Engineer: The target is alkyl hydroperoxide reductase AhpD: MSERLDFNQANPAALKPMRGLEQYIAQSSIEKSLAELVRLRASQINGCAFCVDMHTADARKGGEDERRLATVCVWQETHLFTDRERAALAWTEALTRIATQPVTDKLYDELSTHFSEAERVDLTLLIGSINTWNRFAIAFRKPLP

The starting binder is: MTPEEYLKLLDEKEKEFRELVKDPGYDVYDAKNIAFDAAWLYADFLEEHGPKSPEAKALYKEAFDYAMYAAGDDPDEFYSIVDKIRKYIESKQ

Predicted starting complex, target first:
């Protein structure tokens, strides 16, 4: 599939606000390993090949276990993720599919068991940020390297 | 900003990167962030001072691709990119 537009070249200024979001998330209490699992899972659901490739590589460079990477797409069916990670992944799936699936009180209650109020906002920002990046890459057909 | 001010900020990012990678267990996400900062400094320079020649655009793509895929794997590649950016900015003074 051919690239529609190199959005990074076409208008770098439009992407600078996204830089602010990423810098905030990097300084938050959300663990960097968890953030990569969230980014990978959202990217899989949205079908962003560029994003899946990049976040898998980044997670691997950050020391993520290969079995966890291979099974994050089916995290519910495994014992490989902590309760905190499972709550974040469930939140990620619900918010990524927000147009077609409800964000339930049960899901929120489980999230609140593992994330402080500030962390719930931060996790939600991370999910919004990766979904936004997924939209750029998909809409403009960002190629694999 | 003047070309000189861009060069100072670029040197600061190179210094940050060099300090980061002294620890062999450095955080790859911190390396990516510094590399993006350098690429965006260059993008800002090109927007303000131009020209956006094919060569200048290719260097920007190189800088961004490094940040996306290679940051933390090969620090010498980062220094090579920064050196190319520095030379470009110096050529426009």

All structures and binding outcomes here are model predictions, so experiments might show something different.

The first candidate is p.Phe36Tyr, where binder Phe36 on helix 2 has no steady target contact. Would that be a step backward?

Analyst: No, the prediction is more like standing still. Tyr36 rests against target Arg19, apparently adding little. The starting binder remains the template, the design that further mutations build on.

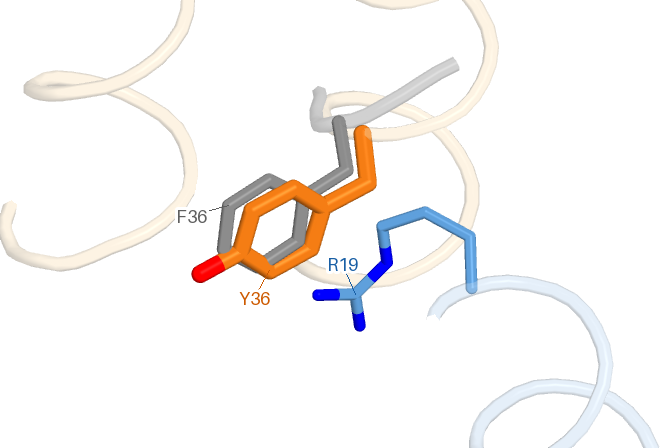
Binder p.Phe36Tyr beside target Arg19, with the old side chain gray, the new one orange and target residues blue. In every panel, a dashed line is a polar contact in that particular model; the description keeps to bonds found in a majority of the models.

Engineer: On helix 3, binder Phe64 touches target Asn8, and binder Met68 lies against target Phe50 and Met54. Would you expect p.Phe64Tyr/p.Met68Asp to destabilise the complex?

Analyst: No, the complex is likely stabilised, and this becomes the template. Tyr64 hydrogen-bonds to target Asp6 and touches Asn8 and Gln9, while Asp68 forms a salt bridge with target Lys142. Both give polar target groups a partner, which may explain the gain, though their contributions cannot be separated here.

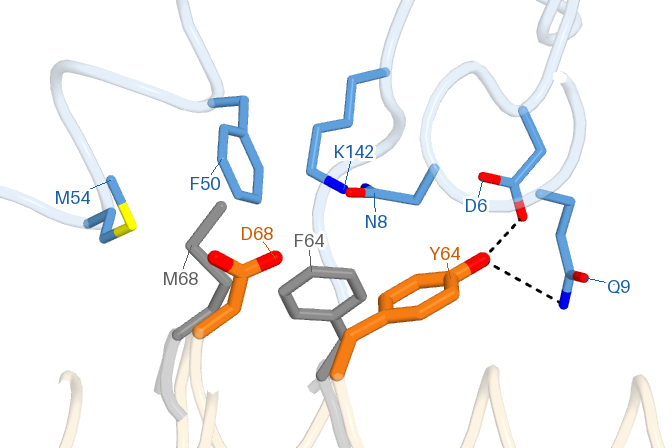
Binder p.Phe64Tyr/p.Met68Asp with target Asp6, Asn8, Gln9, Phe50, Met54 and Lys142.

Engineer: Binder Tyr60, also on helix 3, contacts target Gln9 and Pro12. Does p.Tyr60Lys show enhanced predicted affinity over the template?

Analyst: No, predicted affinity is diminished. Lys60 only grazes target Gln9, and binder Tyr64 loses its hydrogen bond to target Asp6. A flexible lysine probably cannot replace the ring's broad surface.

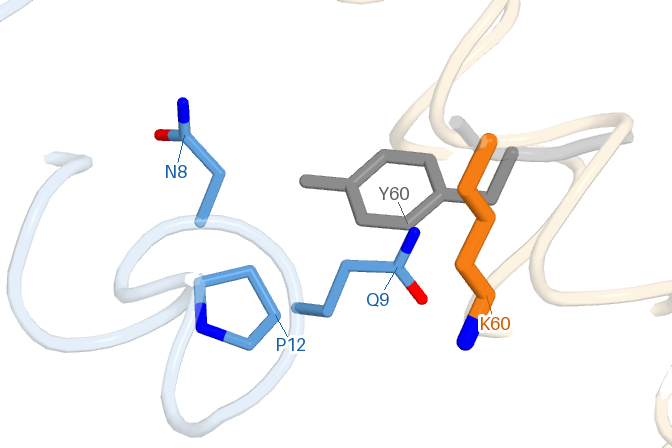
Binder p.Tyr60Lys with target Asn8, Gln9 and Pro12.

Engineer: On helix 2, binder Lys32 pairs with target Asp58, and binder Trp40 lies on target Lys16 and Arg19. Is p.Lys32Leu/p.Trp40Asp deleterious to binding?

Analyst: Yes, it is predicted to be deleterious. Leu32 hardly reaches target Asp58, while Asp40 makes a salt bridge with target Arg19. The new charge pair apparently cannot make up for losing both the old one and the large ring.

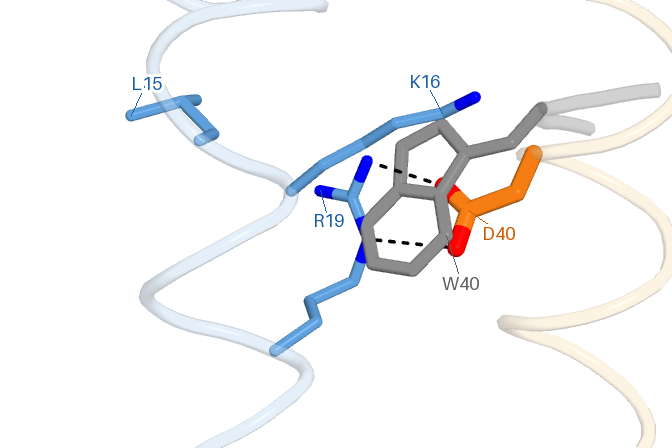
Binder p.Trp40Asp with target Leu15, Lys16 and Arg19.

Engineer: Binder Phe36 now touches target Arg19, while binder Glu77 on helix 4 has no steady target contact. Would p.Phe36Tyr/p.Glu77Lys be a step backward?

Analyst: No, a predicted step forward, and both mutations enter the template. Tyr36 only brushes target Arg19 and Met54, and Lys77 finds no steady partner, so their contacts don't explain it. The effect may be indirect, as binder Tyr29 gains a hydrogen bond to the backbone of target Asp58.

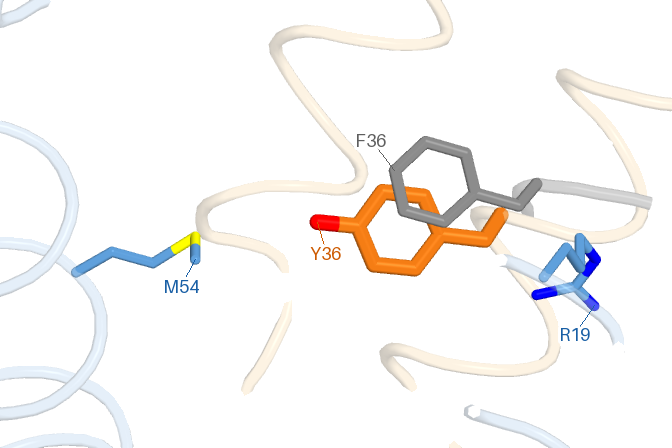
Binder p.Phe36Tyr with target Arg19 and Met54.

Engineer: On helix 2, binder Val28 skims target Lys61 and Gly62, and binder Asp44 pairs with target Lys16. Would you expect p.Val28Trp/p.Asp44Trp to destabilise the complex?

Analyst: Yes, it is likely destabilised. Trp28 covers target Asp58, Lys61 and Gly62, and Trp44 meets target Ala13 and Lys16. However, the salt bridge disappears, as does binder Tyr29's hold on target Asp58. Those losses may outweigh the added packing.

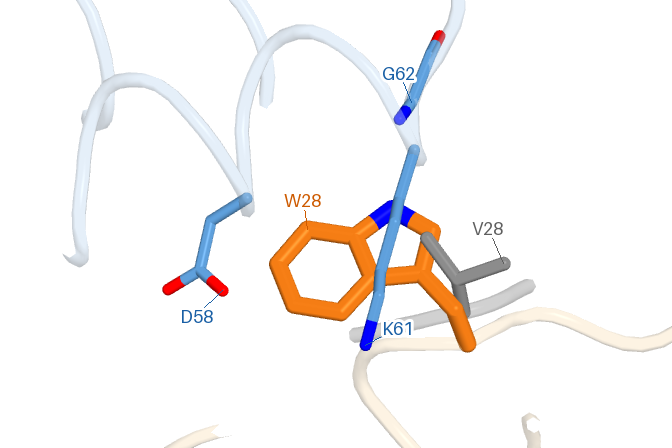
Binder p.Val28Trp with target Asp58, Lys61 and Gly62.

Engineer: Binder Asp68 touches target Phe50 and Met54 while pairing with Lys142. Does p.Asp68Phe enhance predicted affinity?

Analyst: No, predicted affinity is greatly diminished. Phe68 touches the same residues but cannot form the salt bridge, and binder Tyr69 loses its hydrogen bond to target Asp53. Despite its hydrophobic neighbours, this site seems to prefer a small, negatively charged side chain.

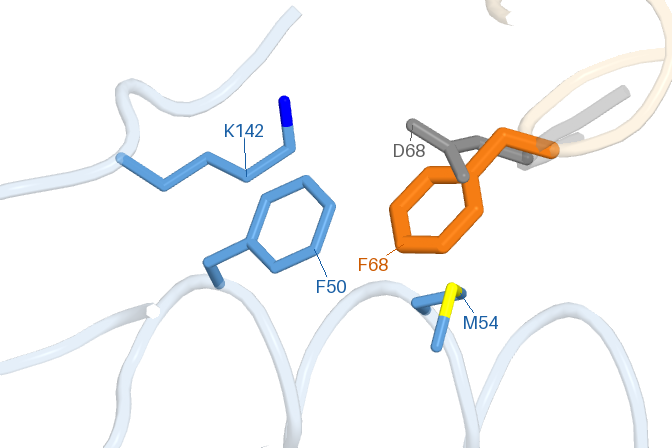
Binder p.Asp68Phe with target Phe50, Met54 and Lys142.

Engineer: On helix 2, binder Tyr29 contacts target Lys32, Glu36, Asp58 and Gly62, and binder Asp37 pairs with target Arg19. Is p.Tyr29Arg/p.Asp37Gly deleterious?

Analyst: Yes, modelled binding suffers. Arg29 keeps target Lys32 and Glu36, hydrogen-bonding to the former's backbone, but Gly37 has no steady contact. The lost salt bridge and glycine's tendency to loosen helices could both contribute, though neither mutation is isolated.

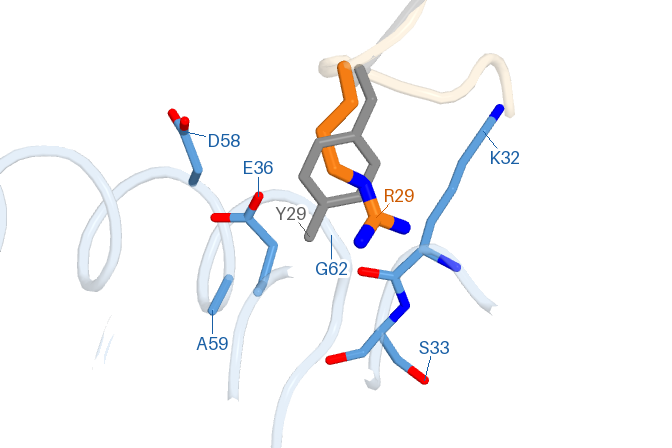
Binder p.Tyr29Arg with target Lys32, Glu36, Asp58 and Gly62.

Engineer: Binder Val28 lightly touches target Lys61 and Gly62, and binder Tyr64 rests on target Asn8. Would p.Val28Pro/p.Tyr64Phe be a step backward?

Analyst: Yes, predicted binding worsens. Pro28 sits against target Lys61, but Phe64 has no lasting contact, and binder Tyr29 loses its bond to the target backbone. Either mutation could be responsible.

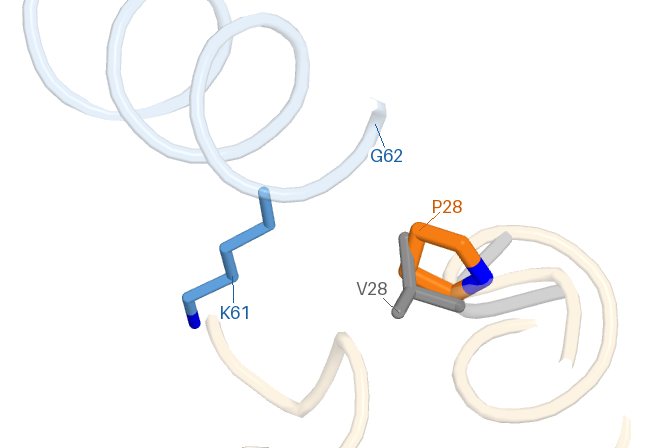
Binder p.Val28Pro with target Lys61 and Gly62.

Engineer: Would you expect p.Tyr64Phe alone, changing the ring that rests on target Asn8, to destabilise the complex?

Analyst: Yes, the complex is likely destabilised. Phe64 scarcely reaches target Asn8, and binder Asp68 loses its salt bridge to target Lys142. The hydroxyl has no steady hydrogen bond to the target in this template, so it may help by positioning this patch.

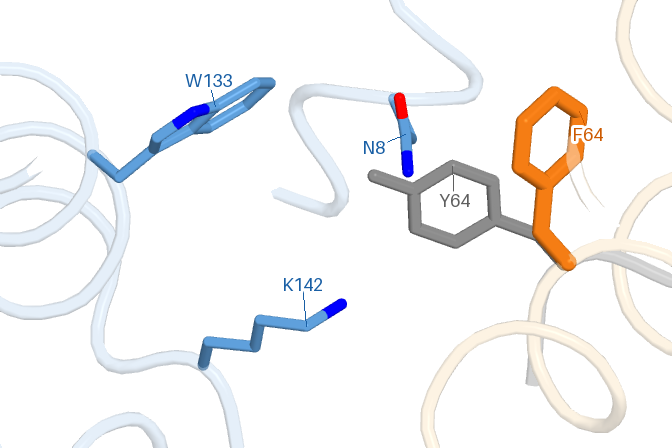
Binder p.Tyr64Phe with target Asn8, Trp133 and Lys142.

Engineer: Binder Tyr60 now leans on target Asn8, and binder Val28 still skims target Lys61 and Gly62. Does p.Val28Asp/p.Tyr60Leu show enhanced predicted affinity?

Analyst: No, computed affinity is diminished. Asp28 touches target Lys61 without forming a salt bridge, and Leu60 meets target Gln9. As with lysine at 60, losing the aromatic ring may be costly, though the second mutation clouds that reading.

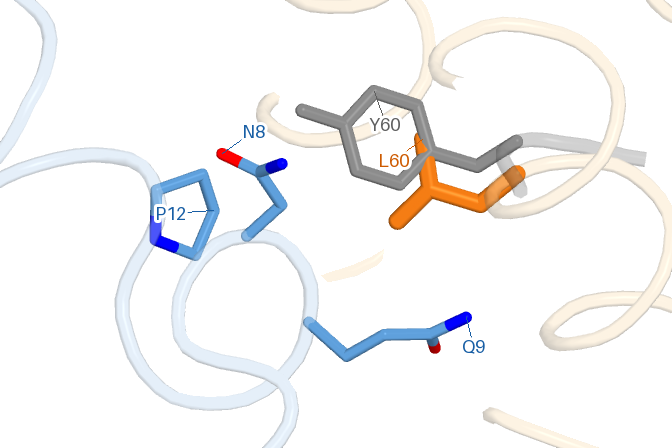
Binder p.Tyr60Leu with target Asn8, Gln9 and Pro12.

Engineer: Binder Tyr29 spans target Lys32, Glu36, Asp58 and Gly62, and binder Asp37 bridges to target Arg19. Is p.Tyr29Ser/p.Asp37Asn deleterious?

Analyst: Yes, deleterious in the prediction. Ser29 just grazes target Lys32, and Asn37 hydrogen-bonds to target Gln23 in place of the salt bridge. Binder Trp40 also loses packing. Both candidates that remove the charge at 37 fare worse, suggesting that it matters.

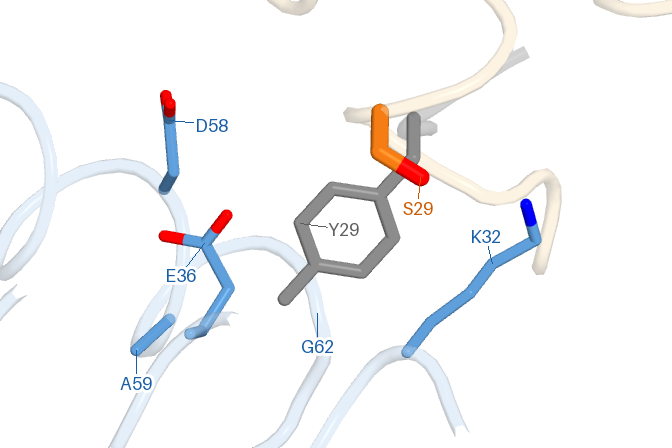
Binder p.Tyr29Ser with target Lys32, Glu36, Asp58 and Gly62.

Engineer: Binder Tyr29 has those same contacts, and binder Trp40 covers target Pro12, Leu15, Lys16 and Arg19. Would p.Tyr29Asn/p.Trp40Gln be a step backward?

Analyst: No, predicted binding more or less stands still. Asn29 hydrogen-bonds to target Glu36, and Gln40 touches target Lys16. New packing elsewhere, including binder Tyr60 on target Pro12, may offset the loss of both rings. The template stays unchanged.

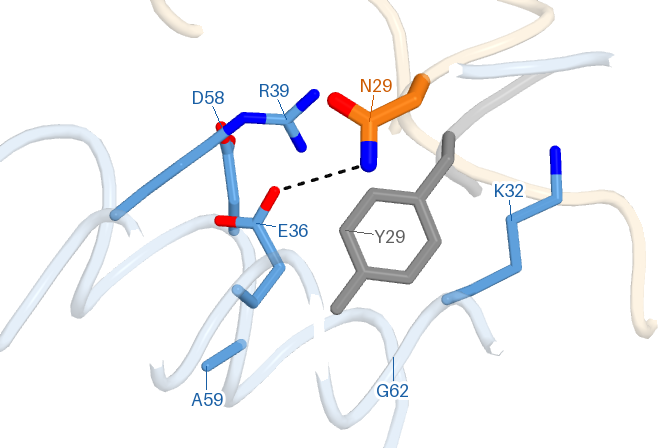
Binder p.Tyr29Asn with target Lys32, Glu36, Arg39 and Asp58.

Engineer: Binder Glu47 on helix 2 has no steady target contact. Would you expect p.Glu47His to destabilise the complex?

Analyst: No, it is likely stabilised, and His47 joins the template. Its ring settles against target Pro12, while binder Tyr29 moves to hydrogen-bond with target Glu22 and Arg39. Flat rings often pack well on proline, but the gain may also reflect the shifted pose.

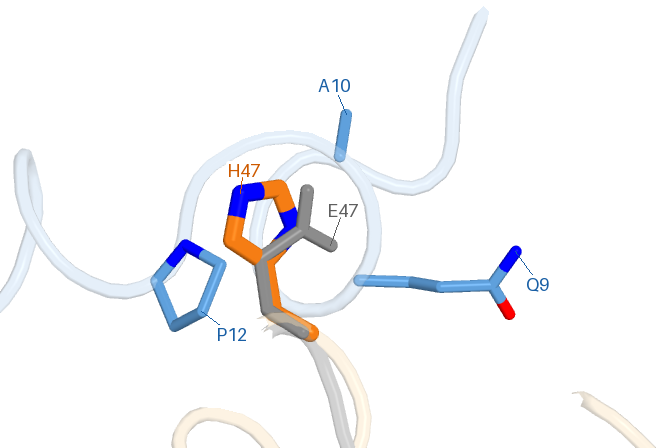
Binder p.Glu47His with target Gln9, Ala10 and Pro12, the old binder laid onto the new pose.

Engineer: On helix 2, binder Asp30 pairs with target Lys32. Binder Trp40 touches target Pro12, Lys16 and Arg19 and hydrogen-bonds to that proline's backbone. Does p.Asp30Ala/p.Trp40Phe enhance predicted affinity?

Analyst: No, predicted affinity falls sharply. Ala30 loses contact, and Phe40 keeps the packing but lacks the indole NH for the hydrogen bond. Binder Tyr29 also leaves target Glu22 and Arg39. These polar losses together probably account for the drop.

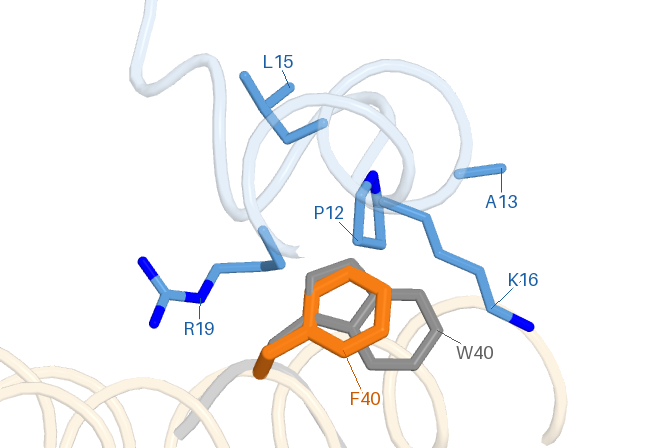
Binder p.Trp40Phe with target Pro12, Lys16 and Arg19.

Engineer: Binder Val28 rests on target Lys61, and binder Tyr29 bonds to target Glu22 and Arg39. Is p.Val28Glu/p.Tyr29Asn deleterious?

Analyst: Yes, it is predicted to be strongly deleterious. Glu28 touches target Lys61 without a salt bridge, and Asn29 only brushes target Lys32, Glu36 and Arg39. Asparagine is tolerated in the earlier template alongside binder Gln40, so tyrosine may matter more in this pose, or Glu28 may be harmful.

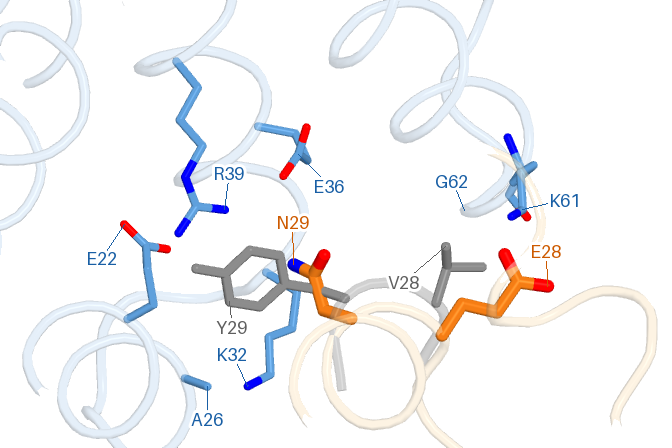
Binder p.Val28Glu/p.Tyr29Asn with target Glu22, Lys32, Glu36, Arg39 and Lys61.

Engineer: Binder Ala43 on helix 2 grazes target Asn8 and Pro12, and binder Asp68 contacts target Phe50, Met54 and Lys142. Would p.Ala43Phe/p.Asp68Glu be a step backward?

Analyst: Yes, predicted binding worsens greatly. Phe43 meets target Pro12 and Ala13. Glu68 keeps the salt bridge but leaves target Phe50 and Met54. The longer acid may fit poorly, or the added ring may shift helix 2, where binder Asn33 loses hydrogen bonds.

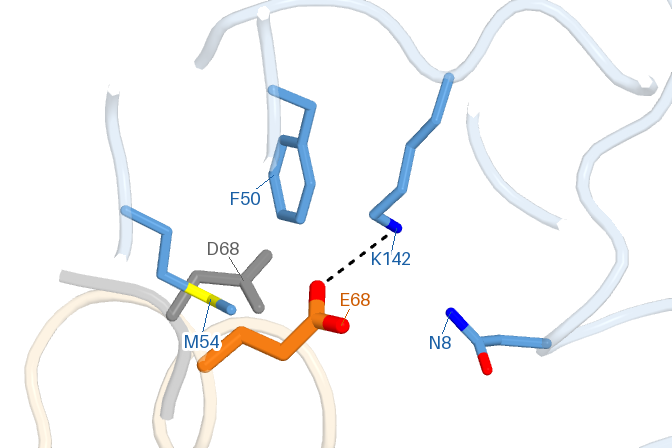
Binder p.Asp68Glu with target Phe50, Met54 and Lys142.

Engineer: Binder Tyr29 bonds to target Glu22 and Arg39, while binder Lys32 touches target Met54 and pairs with Asp58. Would you expect p.Tyr29Arg/p.Lys32Asn to destabilise the complex?

Analyst: Yes, it is likely destabilised. Arg29 moves to target Lys32 and Glu36, and Asn32 offers target Asp58 a hydrogen bond instead of a salt bridge. Losing either the charge pair or the tyrosine's bonds could explain it.

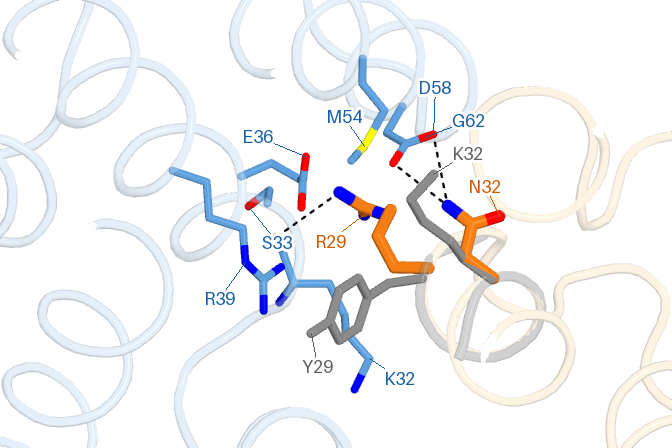
Binder p.Tyr29Arg/p.Lys32Asn with target Lys32, Glu36, Arg39, Met54 and Asp58.

Engineer: Binder Tyr64 lies on target Asn8, and binder Ala71, in a loop, skims target Lys61. Does p.Tyr64Asn/p.Ala71Thr show enhanced predicted affinity?

Analyst: No, computed affinity is much diminished. Asn64 hardly reaches target Asn8 and Lys142, Thr71 still only skims target Lys61, and binder Tyr29 loses its hydrogen bonds. This fits a preference for tyrosine at 64, although threonine may contribute.

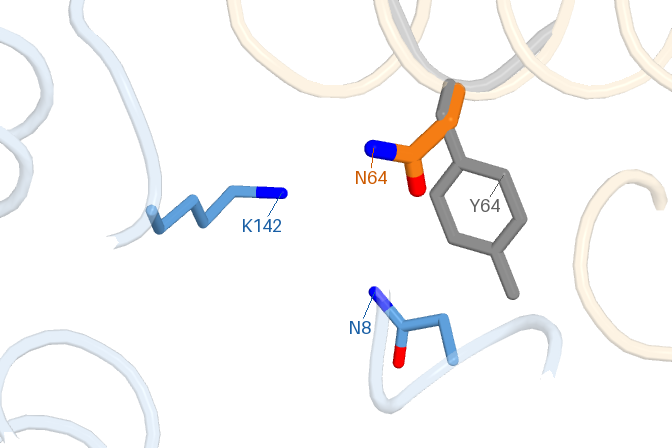
Binder p.Tyr64Asn with target Asn8 and Lys142.

Engineer: Which design comes out best overall?

Analyst: The template carrying p.Phe36Tyr/p.Glu47His/p.Phe64Tyr/p.Met68Asp/p.Glu77Lys. It is predicted to bind far better than the start, with a confidently modelled interface. Its sequence is: MTPEEYLKLLDEKEKEFRELVKDPGYDVYDAKNIAYDAAWLYADFLHEHGPKSPEAKALYKEAYDYADYAAGDDPDKFYSIVDKIRKYIESKQ

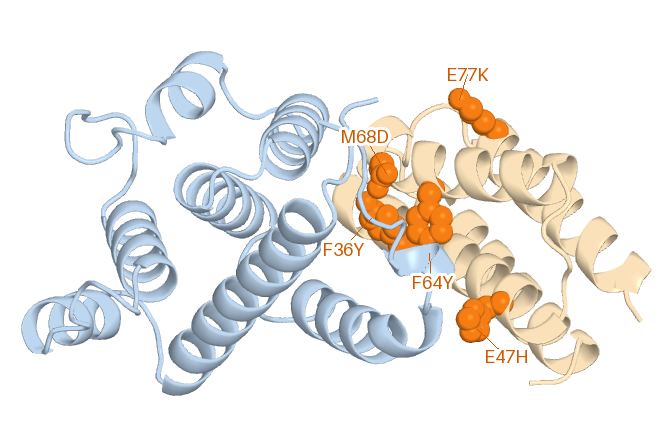
The final complex, with the target pale blue, the binder pale orange and side chains that differ from the start as orange spheres.

Engineer: What does this target want from a binder?

Analyst: On binder helix 3, the predictions favor tyrosines at 60 and 64 against the target's Asp6 to Gln9 stretch, and a short acid at 68 facing target Lys142. On helix 2, they favor histidine at 47 beside target Pro12. Single mutations support all four.

Paired mutations give less direct support for complementary charges: binder Asp30 with target Lys32, binder Lys32 with target Asp58, and binder Asp37 with target Arg19. The final pose also seems to favor rings that can hydrogen-bond at binder 29 and 40, although an earlier template tolerates amides at both. Binder Asn33, Tyr69 and Asp73 make further contacts but are untested, and the joint benefit of binder Tyr36 and Lys77 remains unexplained.

The predictions argue against removing those salt bridges, replacing the tyrosines at 60 and 64 and, less certainly, adding bulky rings at 28, 43 or 44. They favor packing that keeps the target's polar groups partnered.